Reading a nanobody interface on a PemK/MazF family toxin

The target is a PemK/MazF family toxin from a type II toxin-antitoxin system of Flavobacteriales. Its site combines hydrophobic and polar strand residues with a protruding loop and a helix aspartate.

Target sequence: MAFNRGDIIEIVFELPYNESSKPHPVIIISNDDVYEQDGLYICVMITHMKSKDQYTFEITDEMLVKQGDGEFSQARCHLITNVSDEDIITNGNRNSMKLNFIERLVTHIETVALR

Starting nanobody: QVQLVESGGGLVQAGGSLRLSCAVSGRSDSIAIYGWFRQAPGKEREFVAGIIVALGETYVADSAKGRFTISRDNAKNSVYLQMDSLKPEDTALYYCAALRGWSIRMRSPGNSYDYWGQGTQVTVSS

Folding the sequences together gives this model.
């Protein structure tokens, strides 16, 4: 298992009506047991889109282990997908969210999308 | 119901620019994807550009890469297609389209969008 809960990674993202794909950032929210069972991570989509709604979880530099890129960033808490090792761009941009902020993200997902 | 009304088409010389607008009215808060399509005489309608609302992600067809840019203004409830470096091959009737449902792993929403405009003509002369 190369990645952990809270890791921000890039995946190959296939675009509608387009033959190509591009790197897209996601954050891993699943625990180790999910990967050990089926070789998958559960991830939430990240975007630099500036408009906010109830599904926005704003990602700030204080939440990150490494310095961010200086651009506004949010997790889209209703845009959840599974990700396999083949989807992950291994030499892409990487960061991690600090543990206490991961718990706040997961709580927000539960609040706005799962209950 | 969602209504889409295109404007901004016209005659332009090769190398020129046009900006198409799509005014969106009605119950549009559930639209997941806006797209621009075009149809030249004797050809099938083809995708030009799209935007995924929930991500703010834009994308364009290979034939338009580097030349066309889709954008959305939520405050004005409008979608735009900026067309630069126009070629005679870009001559077509341009349509705005809107799709309600979208899934992250959906490769293609099929051949049908839920709502279509009437189209605006773009003619590029040499």

Numbering runs sequentially along each chain, without an antibody scheme. Initially, the binder's CDR2 and CDR3 loops meet target Phe13, Met45 and Leu79, while residues from all three CDRs and the framework surround target Pro16 and Tyr17. All structures and binding effects here are computed predictions, not measurements. Each step changes the baseline, the best binder so far.

1. Q: What do L55Y in CDR2 and R105Y and N111D in CDR3 do? A: The variant is expected to be a much weaker binder, with no reliable pose. Binder Leu55 nestles against target Phe13, His24, Met45 and Leu79, where tyrosine may be too bulky. Binder Arg105 hydrogen-bonds to target Thr81 and the Asn82 backbone and forms a salt bridge with Asp87, which tyrosine cannot reproduce. The baseline stays.

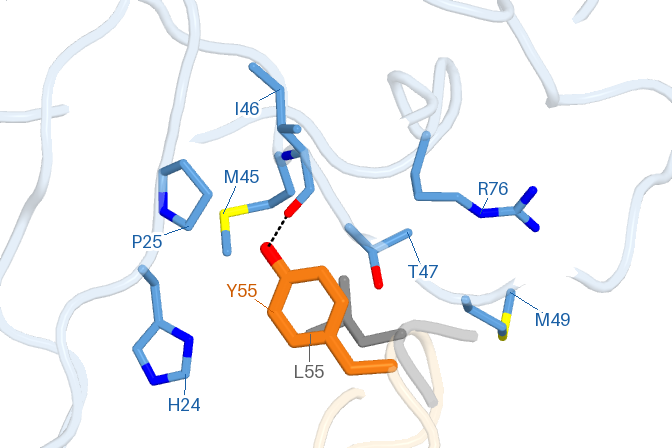
L55Y near target His24, Met45 and Thr47, with the old side chain gray, the new one orange and target residues blue. Each close-up shows one of several predicted models, with close polar atoms joined by dashes; the text counts only contacts that most of the models share.

2. Q: How does Y59I in CDR2 fare with N111E, S112A and Y113W in CDR3? A: The set is predicted to be neutral, leaving the baseline in place. Binder Ile59 keeps target Leu15 but loses Pro16, and binder Trp113 replaces one aromatic contact with target Tyr17 with another. Neither Glu111 nor Ala112 engages the target steadily.

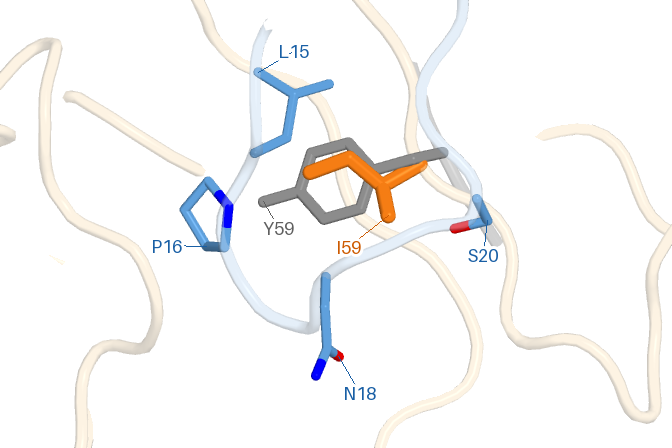
Y59I beside target Leu15, Pro16 and Asn18.

3. Q: What follows from Y59R in CDR2 with S108A and P109V in CDR3? A: They are expected to hurt greatly and are dropped. No dependable complex emerges. Binder Tyr59 lies against target Leu15 and Pro16, and binder Pro109 against target Pro16 and Tyr17. Adding charge at this largely nonpolar patch while removing a rigid proline could unsettle it.

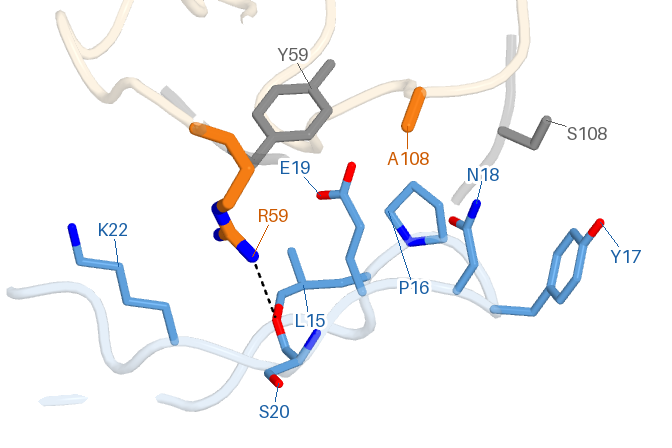
Y59R and S108A along the target loop from Leu15 to Lys22.

4. Q: What about A54R and L55T in CDR2, plus G110R and S112R in CDR3? A: This combination is predicted to be strongly deleterious, and the baseline holds. The pose is uncertain. Binder Ala54 hydrogen-bonds through its backbone to target Arg76, so an arginine here could bring like charges together. Threonine at 55 probably covers less of the hydrophobic patch than leucine.

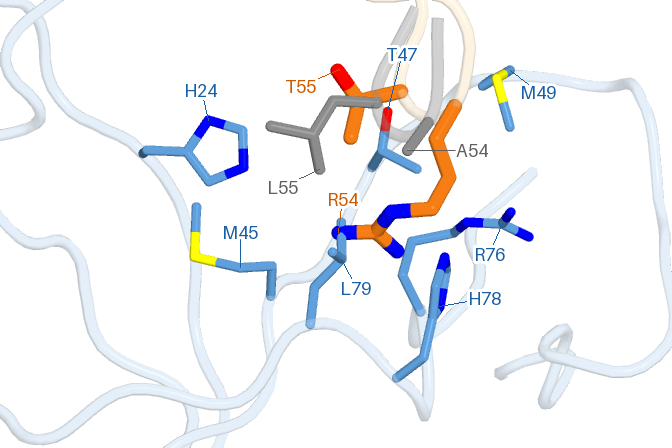
L55T and A54R overlaid on the baseline pose near target Met45, Arg76 and Leu79.

5. Q: How do A54Y and G56R in CDR2 combine with G110L in CDR3? A: A far weaker binder is expected, and none is kept. All three enlarge tiny residues close to the target: binder Ala54 by target Arg76, Gly56 by target Met49 and Gly110 by target Tyr17. Crowding or lost glycine flexibility may explain why no convincing pose is found.

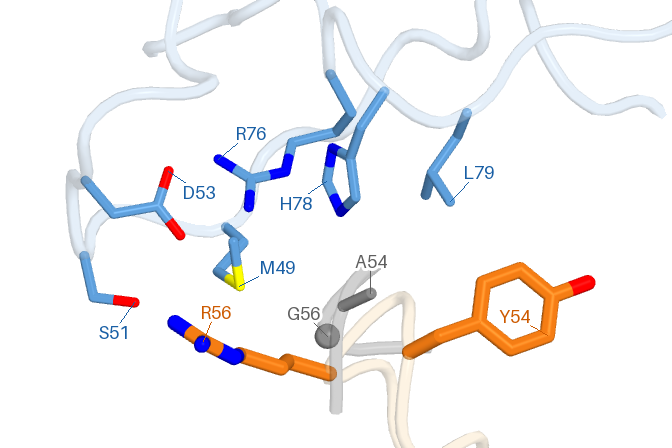
A54Y and G56R near target Met49, Arg76 and His78.

6. Q: What is the effect of Y59W in CDR2 with R105I and R107V in CDR3? A: The changes are expected to hurt badly and are discarded. The complex cannot be modelled reliably. Hydrophobic side chains cannot supply the salt bridges from binder Arg105 to target Asp87 or from binder Arg107 to target Glu14, and tryptophan adds bulk beside target Pro16.

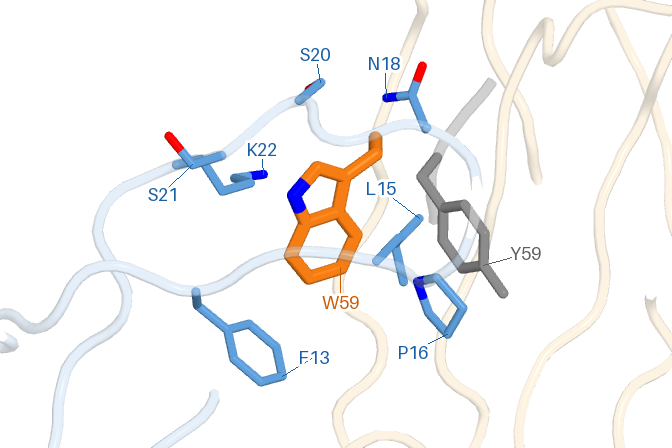
Y59W beside target Leu15, Pro16 and Asn18.

7. Q: What happens with I33V in CDR1 and L99E and Y113A in CDR3? A: Together they are predicted to be beneficial, and all enter the baseline. Binder Val33 reaches target Tyr17 as well as Pro16, while Glu99 and Ala113 only graze that tyrosine. Binder Pro109 lets go of target Tyr17, but binder Ser108 now rests on target Pro16 and Tyr17, and binder Tyr59 hydrogen-bonds to the Pro16 backbone. Smaller side chains may let this loop settle differently.

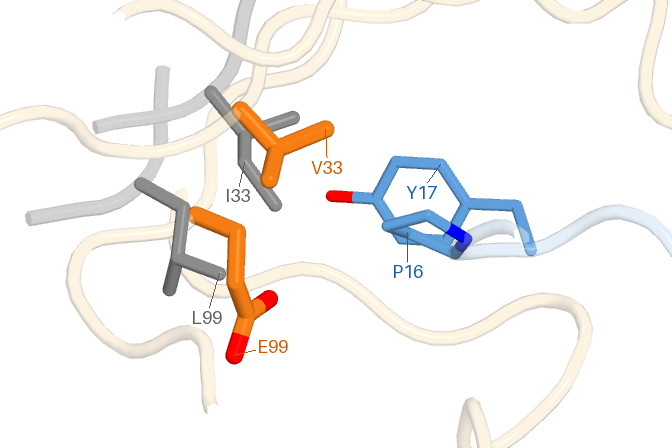
I33V and L99E near target Pro16 and Tyr17.

8. Q: What do R105L, G110W and A113F, all in CDR3, bring? A: The result is expected to be a much weaker binder, so the baseline remains. No trustworthy pose is obtained. Leucine gives up binder Arg105's salt bridge with target Asp87, and two new aromatic side chains may crowd target Tyr17.

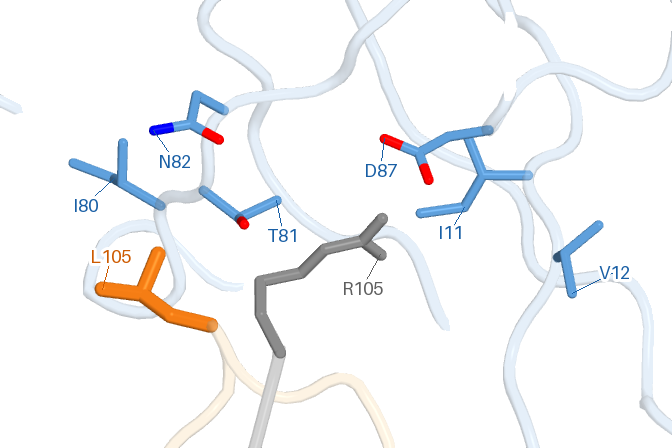
R105L near target Thr81, Asn82 and Asp87.

9. Q: How does Y59I in CDR2 fare with I104M and R107H in CDR3? A: The trio is predicted to be deleterious and is set aside. Binder Met104 adds contacts with target Phe13 and Ile80, but binder Ile59 loses the hydrogen bond to the target Pro16 backbone. Binder His107 hydrogen-bonds to target Glu14 in place of a salt bridge. These polar losses, with binder Ile52 leaving target Phe13, may outweigh the extra packing.

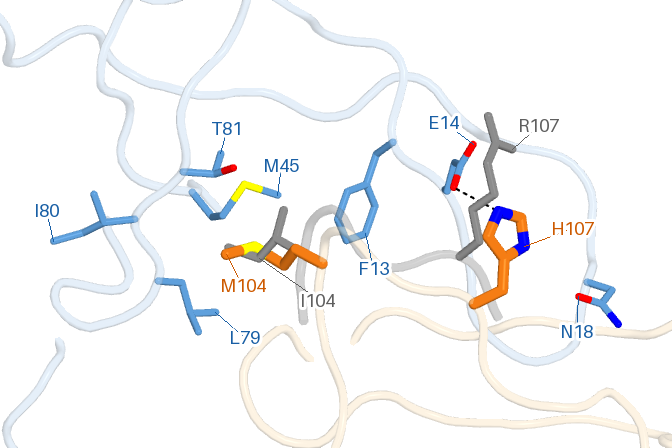
I104M and R107H near target Phe13, Glu14 and Leu79.

10. Q: What about G35R in CDR1, I52F in CDR2, and I104V and S108N in CDR3? A: A large loss of binding is predicted, and the baseline stands. With the pose unresolved, causes are tentative. Phenylalanine may not fit where binder Ile52 meets target Phe13 and Pro16, and valine shortens binder Ile104's reach toward target Met45 and Leu79. Arginine at 35 could disturb the nanobody itself.

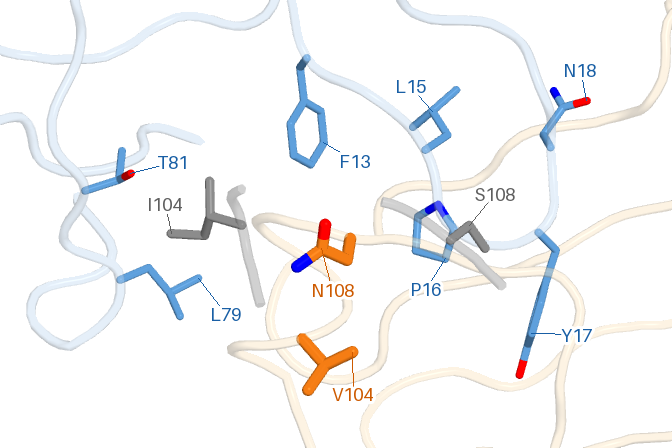
I104V and S108N overlaid on the baseline pose near target Pro16, Tyr17 and Leu79.

11. Q: What do A54V, E57Q and Y59I do together in CDR2? A: They are expected to hurt severely and are not retained. No credible pose results. Glutamine removes binder Glu57's salt bridge with target Lys22, and isoleucine lacks Tyr59's hydroxyl. Since Y59I appears in the neutral step 2, valine crowding target Arg76 and Leu79 is also a suspect.

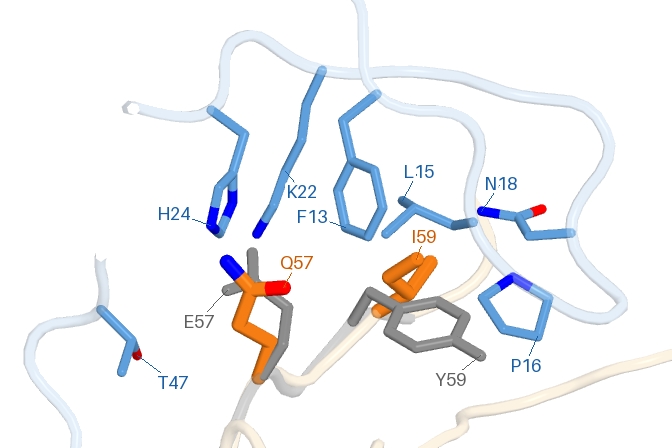
Y59I and E57Q overlaid on the baseline pose near target Leu15, Pro16 and Lys22.

12. Q: What comes of E57L in CDR2 with M106R and N111D in CDR3? A: This variant is expected to be a stronger binder and becomes the baseline. Binder position 57 trades its salt bridge with target Lys22 for packing on target Phe13, and binder Leu55 now packs against target Thr47. Extending the hydrophobic cluster plausibly helps, although Arg106 and Asp111, without steady target contacts, could contribute indirectly.

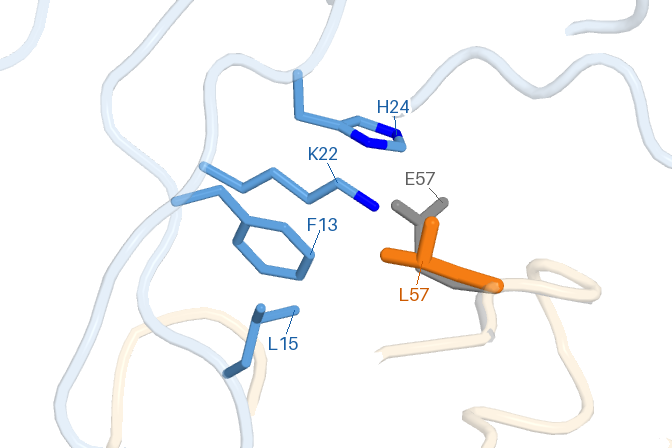
E57L near target Phe13, Leu15 and Lys22.

13. Q: How do S28T, D29S and S30R in CDR1 affect the design? A: They are predicted to be neutral and are not carried forward. None of these positions steadily touches the target, before or after. Binder Val33 loses target Tyr17 and binder Leu55 loses its packing on target Thr47, with little apparent cost.

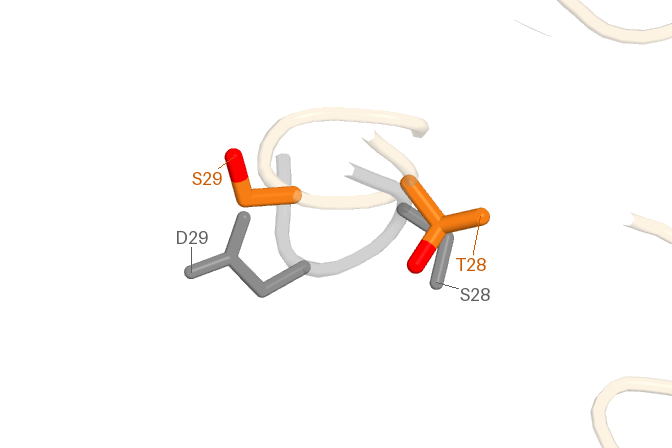
S28T and D29S, with no target residue close enough to draw.

14. Q: What about S30R in CDR1, T58P in CDR2, and G101K and S108M in CDR3? A: The group is expected to help, and all four join the baseline. Only Met108 contacts the target steadily, keeping serine's packing on target Pro16 and Tyr17 and its backbone hydrogen bond to Tyr17. Binder Ile104 gains target Ile80, while Val33 loses target Tyr17. Methionine may cover the rings better and proline may stiffen CDR2, but the contacts do not settle the cause.

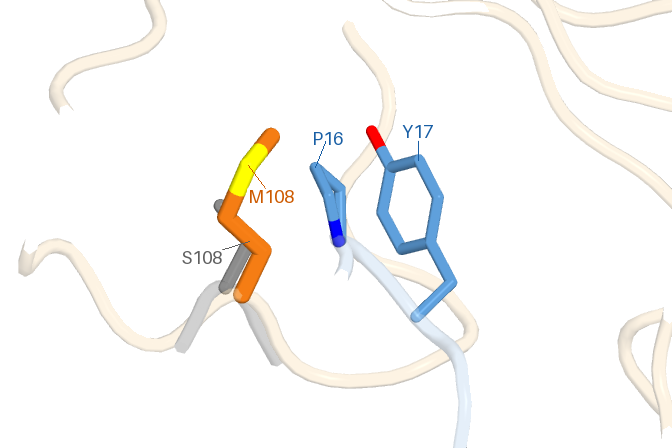
S108M beside target Pro16 and Tyr17.

15. Q: How does Y59F in CDR2 combine with I104L and A113S in CDR3? A: A weaker binder is expected, so the baseline is kept. Binder Leu104 adds target Phe13, and binder Ser113 hydrogen-bonds to target Tyr17. However, Phe59 has no hydroxyl for the target Pro16 backbone, and Met108 loses its backbone bond to target Tyr17. The loop may be less well anchored.

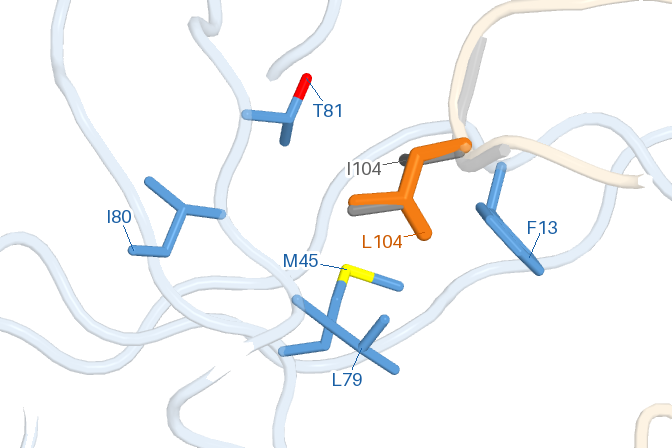
I104L among target Phe13, Met45, Leu79, Ile80 and Thr81.

16. Q: What do I52R and Y59H in CDR2 do with R107Y in CDR3? A: They are predicted to be highly deleterious and are left out. The binder finds no well-defined pose. Arginine puts charge where binder Ile52 meets target Phe13 and Pro16, histidine shortens the ring at 59, and tyrosine forfeits the salt bridge with target Glu14.

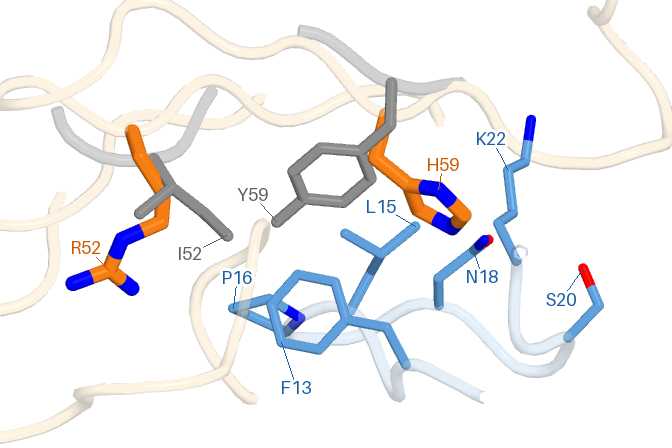
I52R and Y59H overlaid on the baseline pose near target Phe13, Leu15 and Pro16.

The best design comes from step 14 and also carries the changes from steps 7 and 12. It is expected to be a much stronger binder than the start, and its modelled interface is confident.

Final nanobody: QVQLVESGGGLVQAGGSLRLSCAVSGRSDRIAVYGWFRQAPGKEREFVAGIIVALGLPYVADSAKGRFTISRDNAKNSVYLQMDSLKPEDTALYYCAAERKWSIRRRMPGDSADYWGQGTQVTVSS

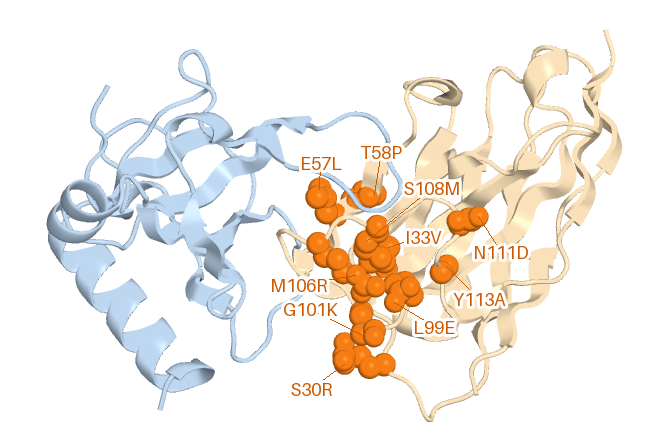
The final complex, with the target pale blue, the binder pale orange and side chains differing from the start as orange spheres.

The predictions favor a hydrophobic cluster over target Phe13, Met45 and Leu79, built from binder Ile52, Leu55, Leu57, Trp102 and Ile104. Around target Pro16 and Tyr17, they favor packing by binder Val33, Phe37 and Phe47, with Tyr59 and Met108 also hydrogen-bonding to the target backbone, and a small residue at 113. Binder Arg105 and Arg107 supply positive partners for target Asp87 and Glu14, whereas the salt bridge to target Lys22 appears dispensable.

Because changes always come in groups, each preference is an inference. The predictions argue against enlarging binder Ala54 or Gly110, putting bulk or charge at 52, replacing Leu55 or either salt-bridging arginine, and trading hydrogen bonds to the target loop's backbone for extra packing.